The target was a DUF6429 family protein from a Streptococcus species, or possibly one domain of that protein.

Target sequence: MVKRSAEQAQLDLTLALMYLNRFRERLPKSWGDVKAPYQSWKDYDFDVINQLDEDALIYQSSHRAKYITLTEDGIARAKAILSELEIEDFDF

Starting nanobody, numbered sequentially along the chain: QVQLVESGGALVQPGGSLRLSCAASGFTLRGYLVRWYRQAPGKEREWVAGMYVGYSEPSYEDSVKGRFTISRDDARNTVYLQMNSLKPEDTAVYYCNVDTPGDYWGQGTQVTVSS

A model of the two together, with the target as the first chain:
């Protein structure tokens, strides 16, 4: 198995942490039983956040926002990383 | 100009399947809340299913869970509603809705489940 670079590991591990620390807003029931996107607090290196955003694994609405939004692709990638590390996934 | 067009409605026997399409033009569906509604004759429009395209997992009204599935084709800018194990109670006009500035609706597609 080929080892990933330290740079790629930083991106992957940060994304996995964002997923593990995810939260979601409660939406009005009048909208139907729709699920809000998952979000995570923006407590990481700017270069890492910007790269994950450029890769469409997360979305940041502005540099001033206190959180990012996980995309569907970001969630899928994070789950693949958790599986590789044998870390149990969970739902709220 | 923003436009949503539903298609795929048909007459089908109980237990059958249909796939509805909601094709968007004038904007890209990815990033928006897409919802399916239905309205049977003499009844109020009811929410069936929805998702934030590209962000969240789909959600379904209890009576359709396990039978209906949202999917999409980003290249065609289209969201689908796969409807399996159809029942007479599913007979309705089905609408797609996008909750963007302007709250857009399609014209609807008729689904009839009958022997």

All structures and effects were predicted by computation, and none was measured by experiment.

The first trial, Ser56Arg in CDR2, was predicted to weaken binding greatly relative to the starting design, which remained the incumbent (the best design so far). Ser56 had packed against target Lys35 and hydrogen-bonded to its backbone, whereas the variant could not be placed with confidence. A long, cationic arginine may have been too large for the site and unwelcome beside a lysine.

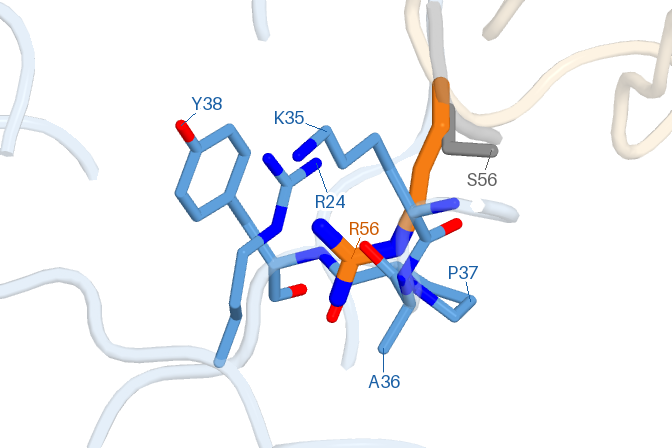
Ser56Arg overlaid on the earlier pose near target Arg24, Lys35 and Pro37, with the old side chain gray, the new one orange and target residues blue. Throughout, dashed lines are the polar contacts of just the one model drawn; only those that persist from model to model count as bonds in the text.

According to the structural model, Thr100Pro in CDR3 left binding essentially unaffected, and it was not retained. Neither residue made steady contact with the target, which probably explains why even a backbone-constraining proline mattered little.

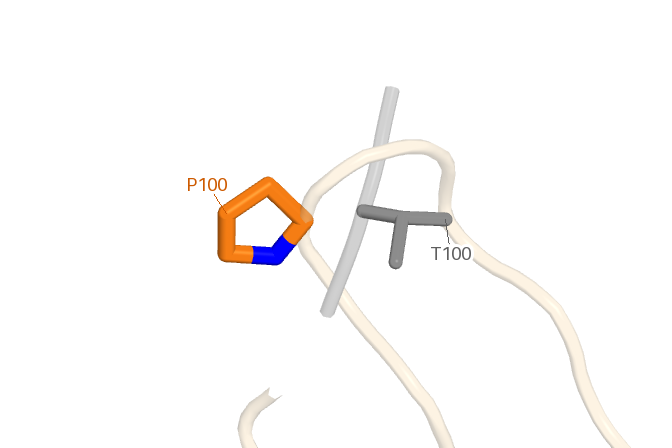
Thr100Pro with the old binder overlaid on the new pose and no target residue close enough to draw.

The binder was next altered by Gly50Pro/Tyr55Lys, both in CDR2, and its predicted grip was greatly loosened. Gly50 had only grazed target Val34, while Tyr55 had packed against target Pro37, Tyr59, Thr69 and Thr71. No reliable complex emerged. Proline may have distorted the backbone, or lysine may have been a poor replacement for a broad aromatic face.

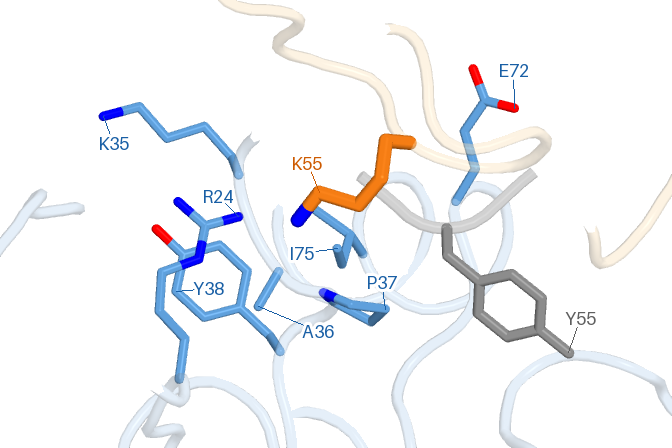
Tyr55Lys overlaid on the earlier pose near target Pro37, Tyr38 and Glu72.

Ser56Thr, when compared with the incumbent, produced tighter predicted binding and was carried forward. The residue gave up its hydrogen bond and packing with target Lys35 and settled against Pro37 instead. Elsewhere, binder Leu33 gained contact with target Trp31, and binder Tyr52 with target Lys35. Threonine's extra methyl group appeared to suit the nonpolar proline ring, and the added packing may have outweighed the lost bond.

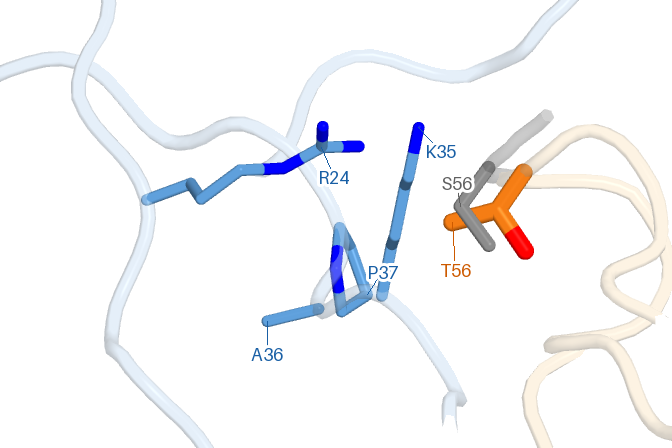
Ser56Thr with target Lys35, Ala36 and Pro37.

The Leu33His/Ser59Asn variant was judged far worse than the incumbent in predicted binding, and its position on the target was uncertain. Binder Leu33, in CDR1, had lain against target Trp31 and Val34, and Ser59, in CDR2, had hydrogen-bonded to the backbone of target Asp33. Histidine may have been too polar for the hydrophobic pair, or asparagine poorly shaped for the bond.

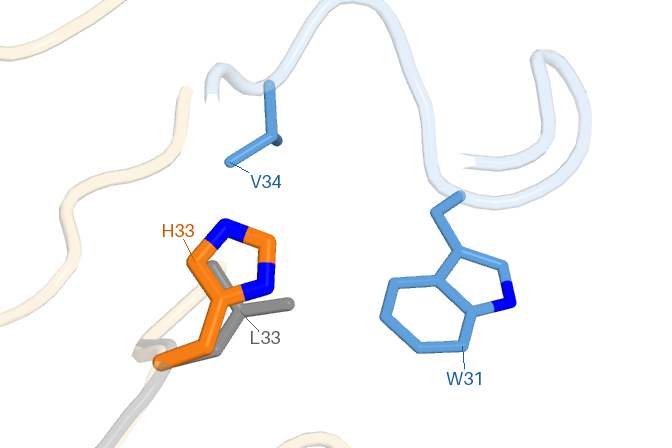
Leu33His overlaid on the earlier pose beside target Trp31 and Val34.

For Arg30Leu/Arg35Asn, both in CDR1, the prediction was much weakened binding. Binder Arg30 had only brushed target Thr71 and Asp73, but Arg35 had hydrogen-bonded to the backbone of target Trp31 and packed against Trp31 and Val34. The variant had no dependable pose. Shortening Arg35 seemed the likelier cause, since asparagine lacks its reach, although neither substitution was tested alone.

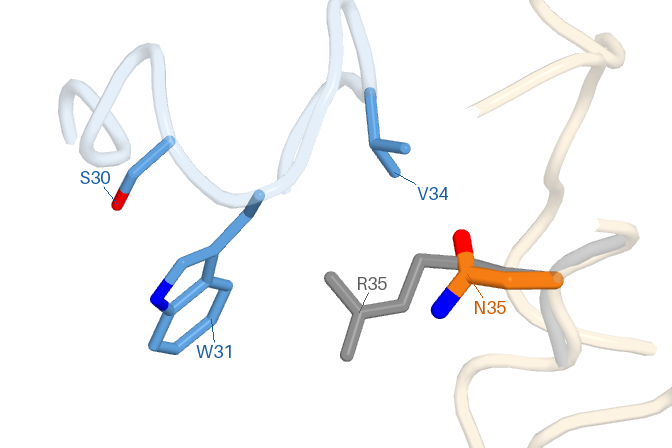
Arg35Asn overlaid on the earlier pose near target Ser30, Trp31 and Val34.

According to the model, Arg30Tyr/Ser59Thr increased binding, and this variant became the incumbent. Binder Tyr30 made only glancing contact with target Thr71, and the arginine's marginal contact with Asp73 was gone. Thr59, which preserves serine's hydroxyl, kept the hydrogen bond to the backbone of target Asp33. These contacts did not explain the gain, which could not be assigned to either substitution.

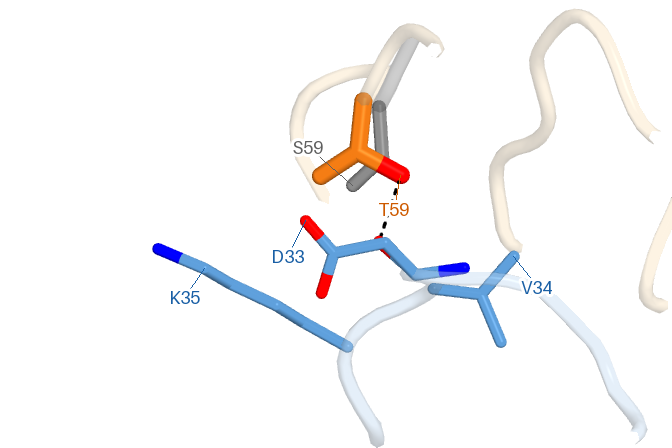
Ser59Thr with target Asp33, Val34 and Lys35.

With Tyr52Asn/Thr59Asn introduced into CDR2, the binder's modelled grip loosened sharply, leaving no well-defined complex. Tyr52 had covered target Leu27, Lys35, Ala36 and Pro37, a largely nonpolar surface that a small amide would probably fill poorly. The bond from binder position 59 to target Asp33 may also have suffered, as asparagine there had now appeared in two unfavorable pairs.

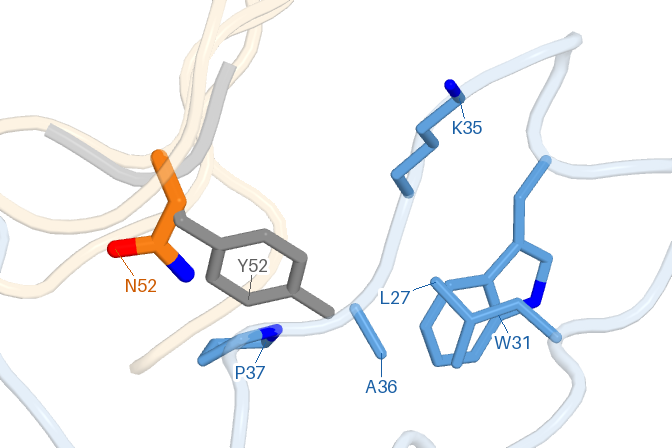
Tyr52Asn overlaid on the earlier pose near target Leu27, Lys35, Ala36 and Pro37.

Tyr52Trp/Gly54Asp, also in CDR2, produced far looser predicted binding than the incumbent and no trustworthy pose. Tryptophan may have been too bulky for the surface that Tyr52 had occupied. Gly54 had formed a backbone-to-backbone hydrogen bond with target Glu72, so aspartate could equally have crowded that close approach while bringing two negative charges together.

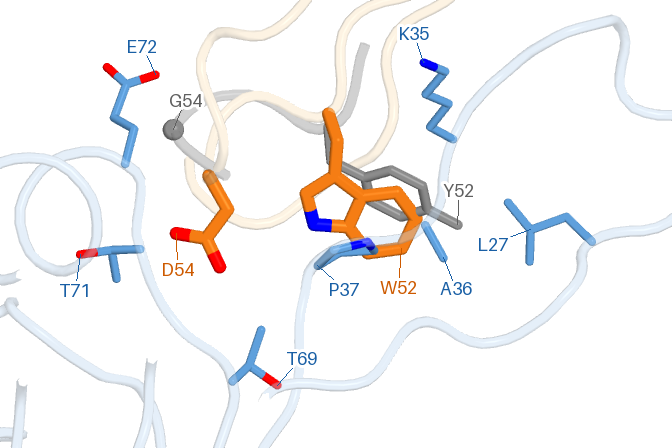
Tyr52Trp/Gly54Asp overlaid on the earlier pose near target Leu27, Pro37, Thr71 and Glu72.

The Tyr55Ile variant was judged to have much worse predicted binding. In the incumbent, Tyr55 packed against target Pro37, Tyr59, Thr69, Leu70 and Thr71, but with isoleucine the binder could not be located reliably. Hydrophobicity alone was apparently insufficient, perhaps because a short, branched side chain could not span this patch as a flat ring did.

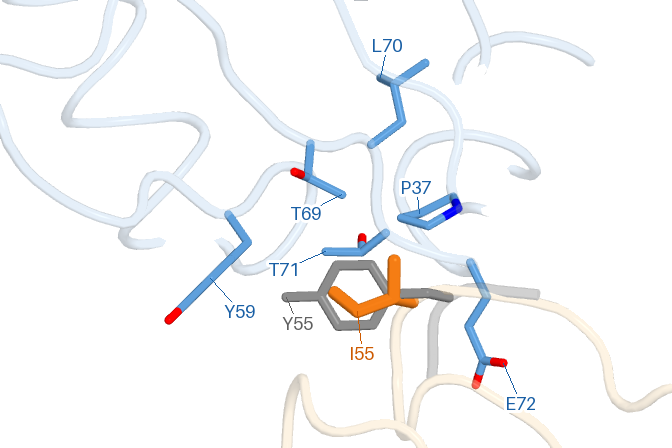
Tyr55Ile with target Pro37, Tyr59, Thr69, Leu70 and Thr71.

For Tyr55His, the computed call was greatly weakened binding, with the pose in doubt. Histidine retained a flat ring but a smaller, more polar one, which probably made it a poor partner for target Pro37, Tyr59 and their neighbors.

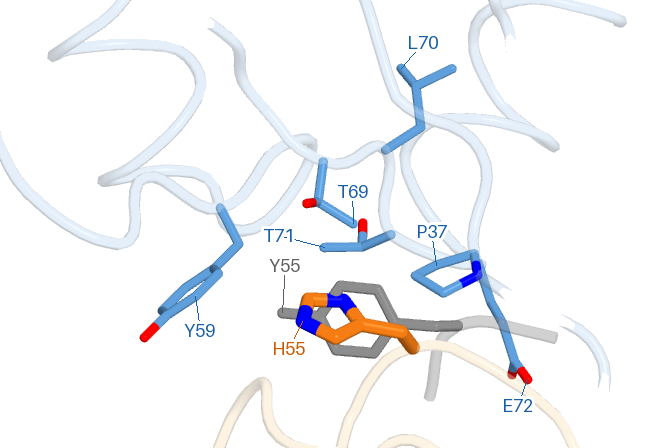
Tyr55His with target Pro37, Tyr59, Thr69, Leu70 and Thr71.

According to the model, Gly54Tyr strongly decreased binding, and no convincing arrangement of the two chains was found. The glycine's hydrogen bond to target Glu72 required the backbones to lie close together. A large side chain may have prevented this, or the loop may have needed a conformation that glycine adopts most easily.

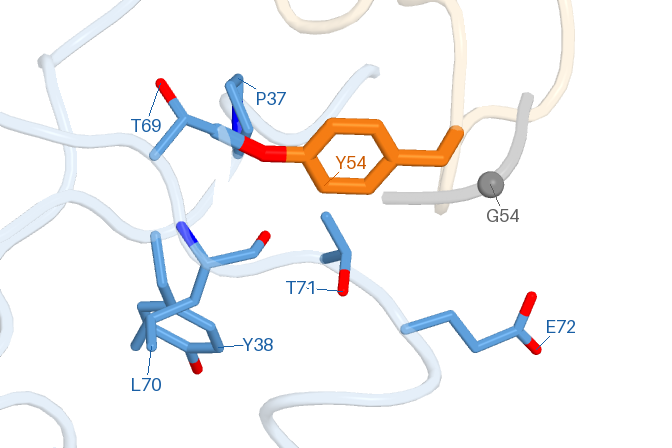
Gly54Tyr with target Pro37, Thr71 and Glu72.

The binder was then altered by Thr56Trp, and its expected grip was greatly loosened. The threonine had rested on target Pro37, whereas the tryptophan variant gave no credible pose. Taken with the arginine result, this suggested that the site had room only for a small residue.

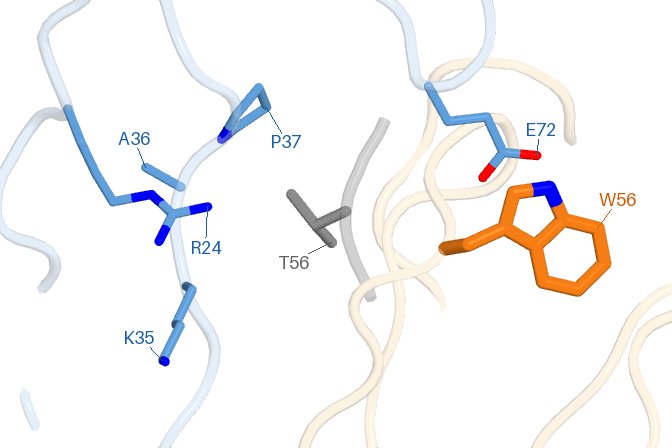
Thr56Trp overlaid on the earlier pose near target Arg24, Lys35 and Pro37.

Gly50Arg/Tyr55Phe produced much looser predicted binding than the incumbent, and the binding mode was unresolved. Arginine placed a long, charged side chain where glycine had just reached target Val34, while phenylalanine removed only the hydroxyl from the ring lying on target Pro37 and Tyr59. Arginine was the more drastic change, but this trial could not separate the two.

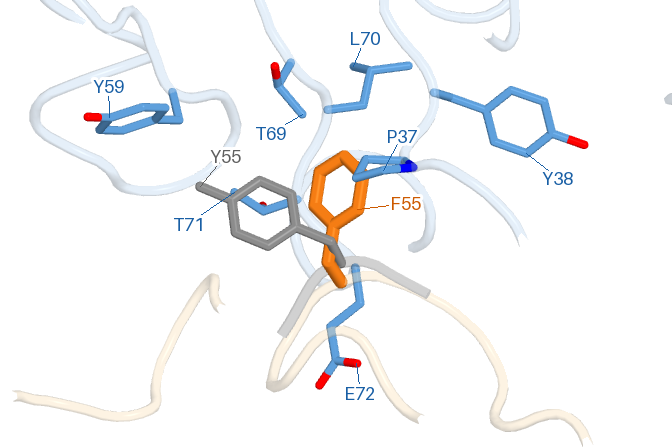
Tyr55Phe overlaid on the earlier pose near target Pro37, Tyr59, Thr69 and Thr71.

The Tyr52Phe/Thr59Ile variant was judged far worse in modelled binding and could not be positioned with any certainty. Each substitution removed a hydroxyl. Isoleucine's side chain could not hydrogen-bond to the backbone of target Asp33, a plausible cause, although phenylalanine may also have sat differently against target Leu27 and Lys35 to Pro37.

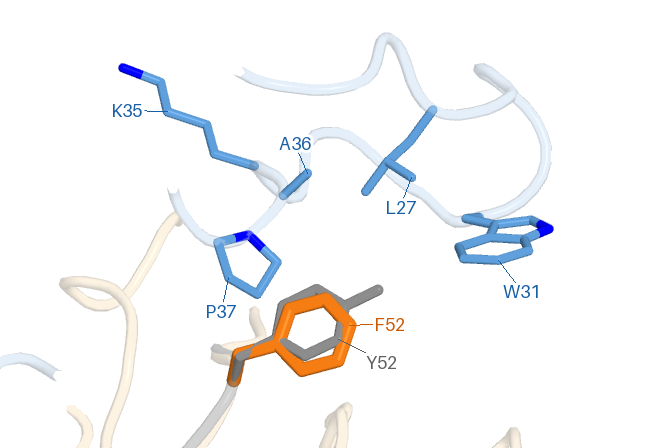
Tyr52Phe overlaid on the earlier pose near target Leu27, Lys35, Ala36 and Pro37.

For Tyr55Phe/Asp99Phe, the prediction was improved binding, and both substitutions were retained. Phe55 packed against the same target residues as the tyrosine had. In CDR3, Asp99 had scarcely reached target Trp31, whereas Phe99 packed against it, though binder Tyr52 lost its contact with target Leu27. Pairing an aromatic ring with the tryptophan plausibly helped, but its contribution was not isolated. The tolerance of Phe55 here pointed to Gly50Arg as the cause of the earlier loss.

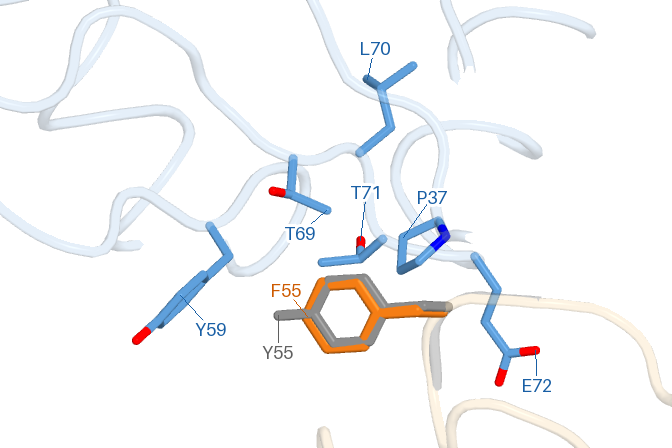
Tyr55Phe with target Pro37, Tyr59, Thr69, Leu70 and Thr71.

The best design overall carried Arg30Tyr/Tyr55Phe/Ser56Thr/Ser59Thr/Asp99Phe. Its interface was modelled with confidence, and its predicted binding was far better than that of the starting nanobody.

Final sequence: QVQLVESGGALVQPGGSLRLSCAASGFTLYGYLVRWYRQAPGKEREWVAGMYVGFTEPTYEDSVKGRFTISRDDARNTVYLQMNSLKPEDTAVYYCNVFTPGDYWGQGTQVTVSS

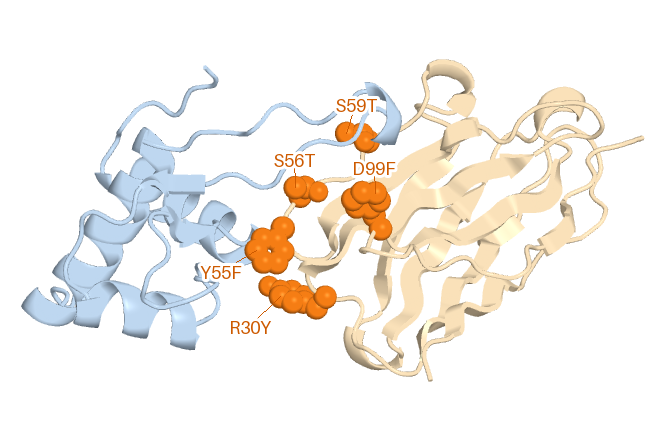
The final complex, with the target pale blue, the binder pale orange and side chains that differ from the start as orange spheres.

The predictions favored a binder that covered the target's stretch from Trp31 to Pro37 and the adjacent patch around Tyr59 and Thr69 to Glu72, with CDR2 supplying most contacts. Its preferred residues were phenylalanine or tyrosine at 55, tyrosine at 52, and a small residue at 56, ideally threonine, all meeting target Pro37. Binder Leu33, framework Trp47 and Phe99 provided nonpolar packing between target Trp31 and Val34. Hydrogen bonds to the target backbone came from Arg35, Gly54 and a serine or threonine at 59, while framework Arg72, never varied, formed a salt bridge with target Glu72. Binder positions 30 and 100 made little or no contact.

The clearest changes to avoid, each tested alone, were large side chains at binder positions 54 and 56 and isoleucine or histidine at 55. Paired substitutions also argued, less directly, against replacing binder Leu33, Arg35, Gly50 or Tyr52, or losing the hydroxyl at 59.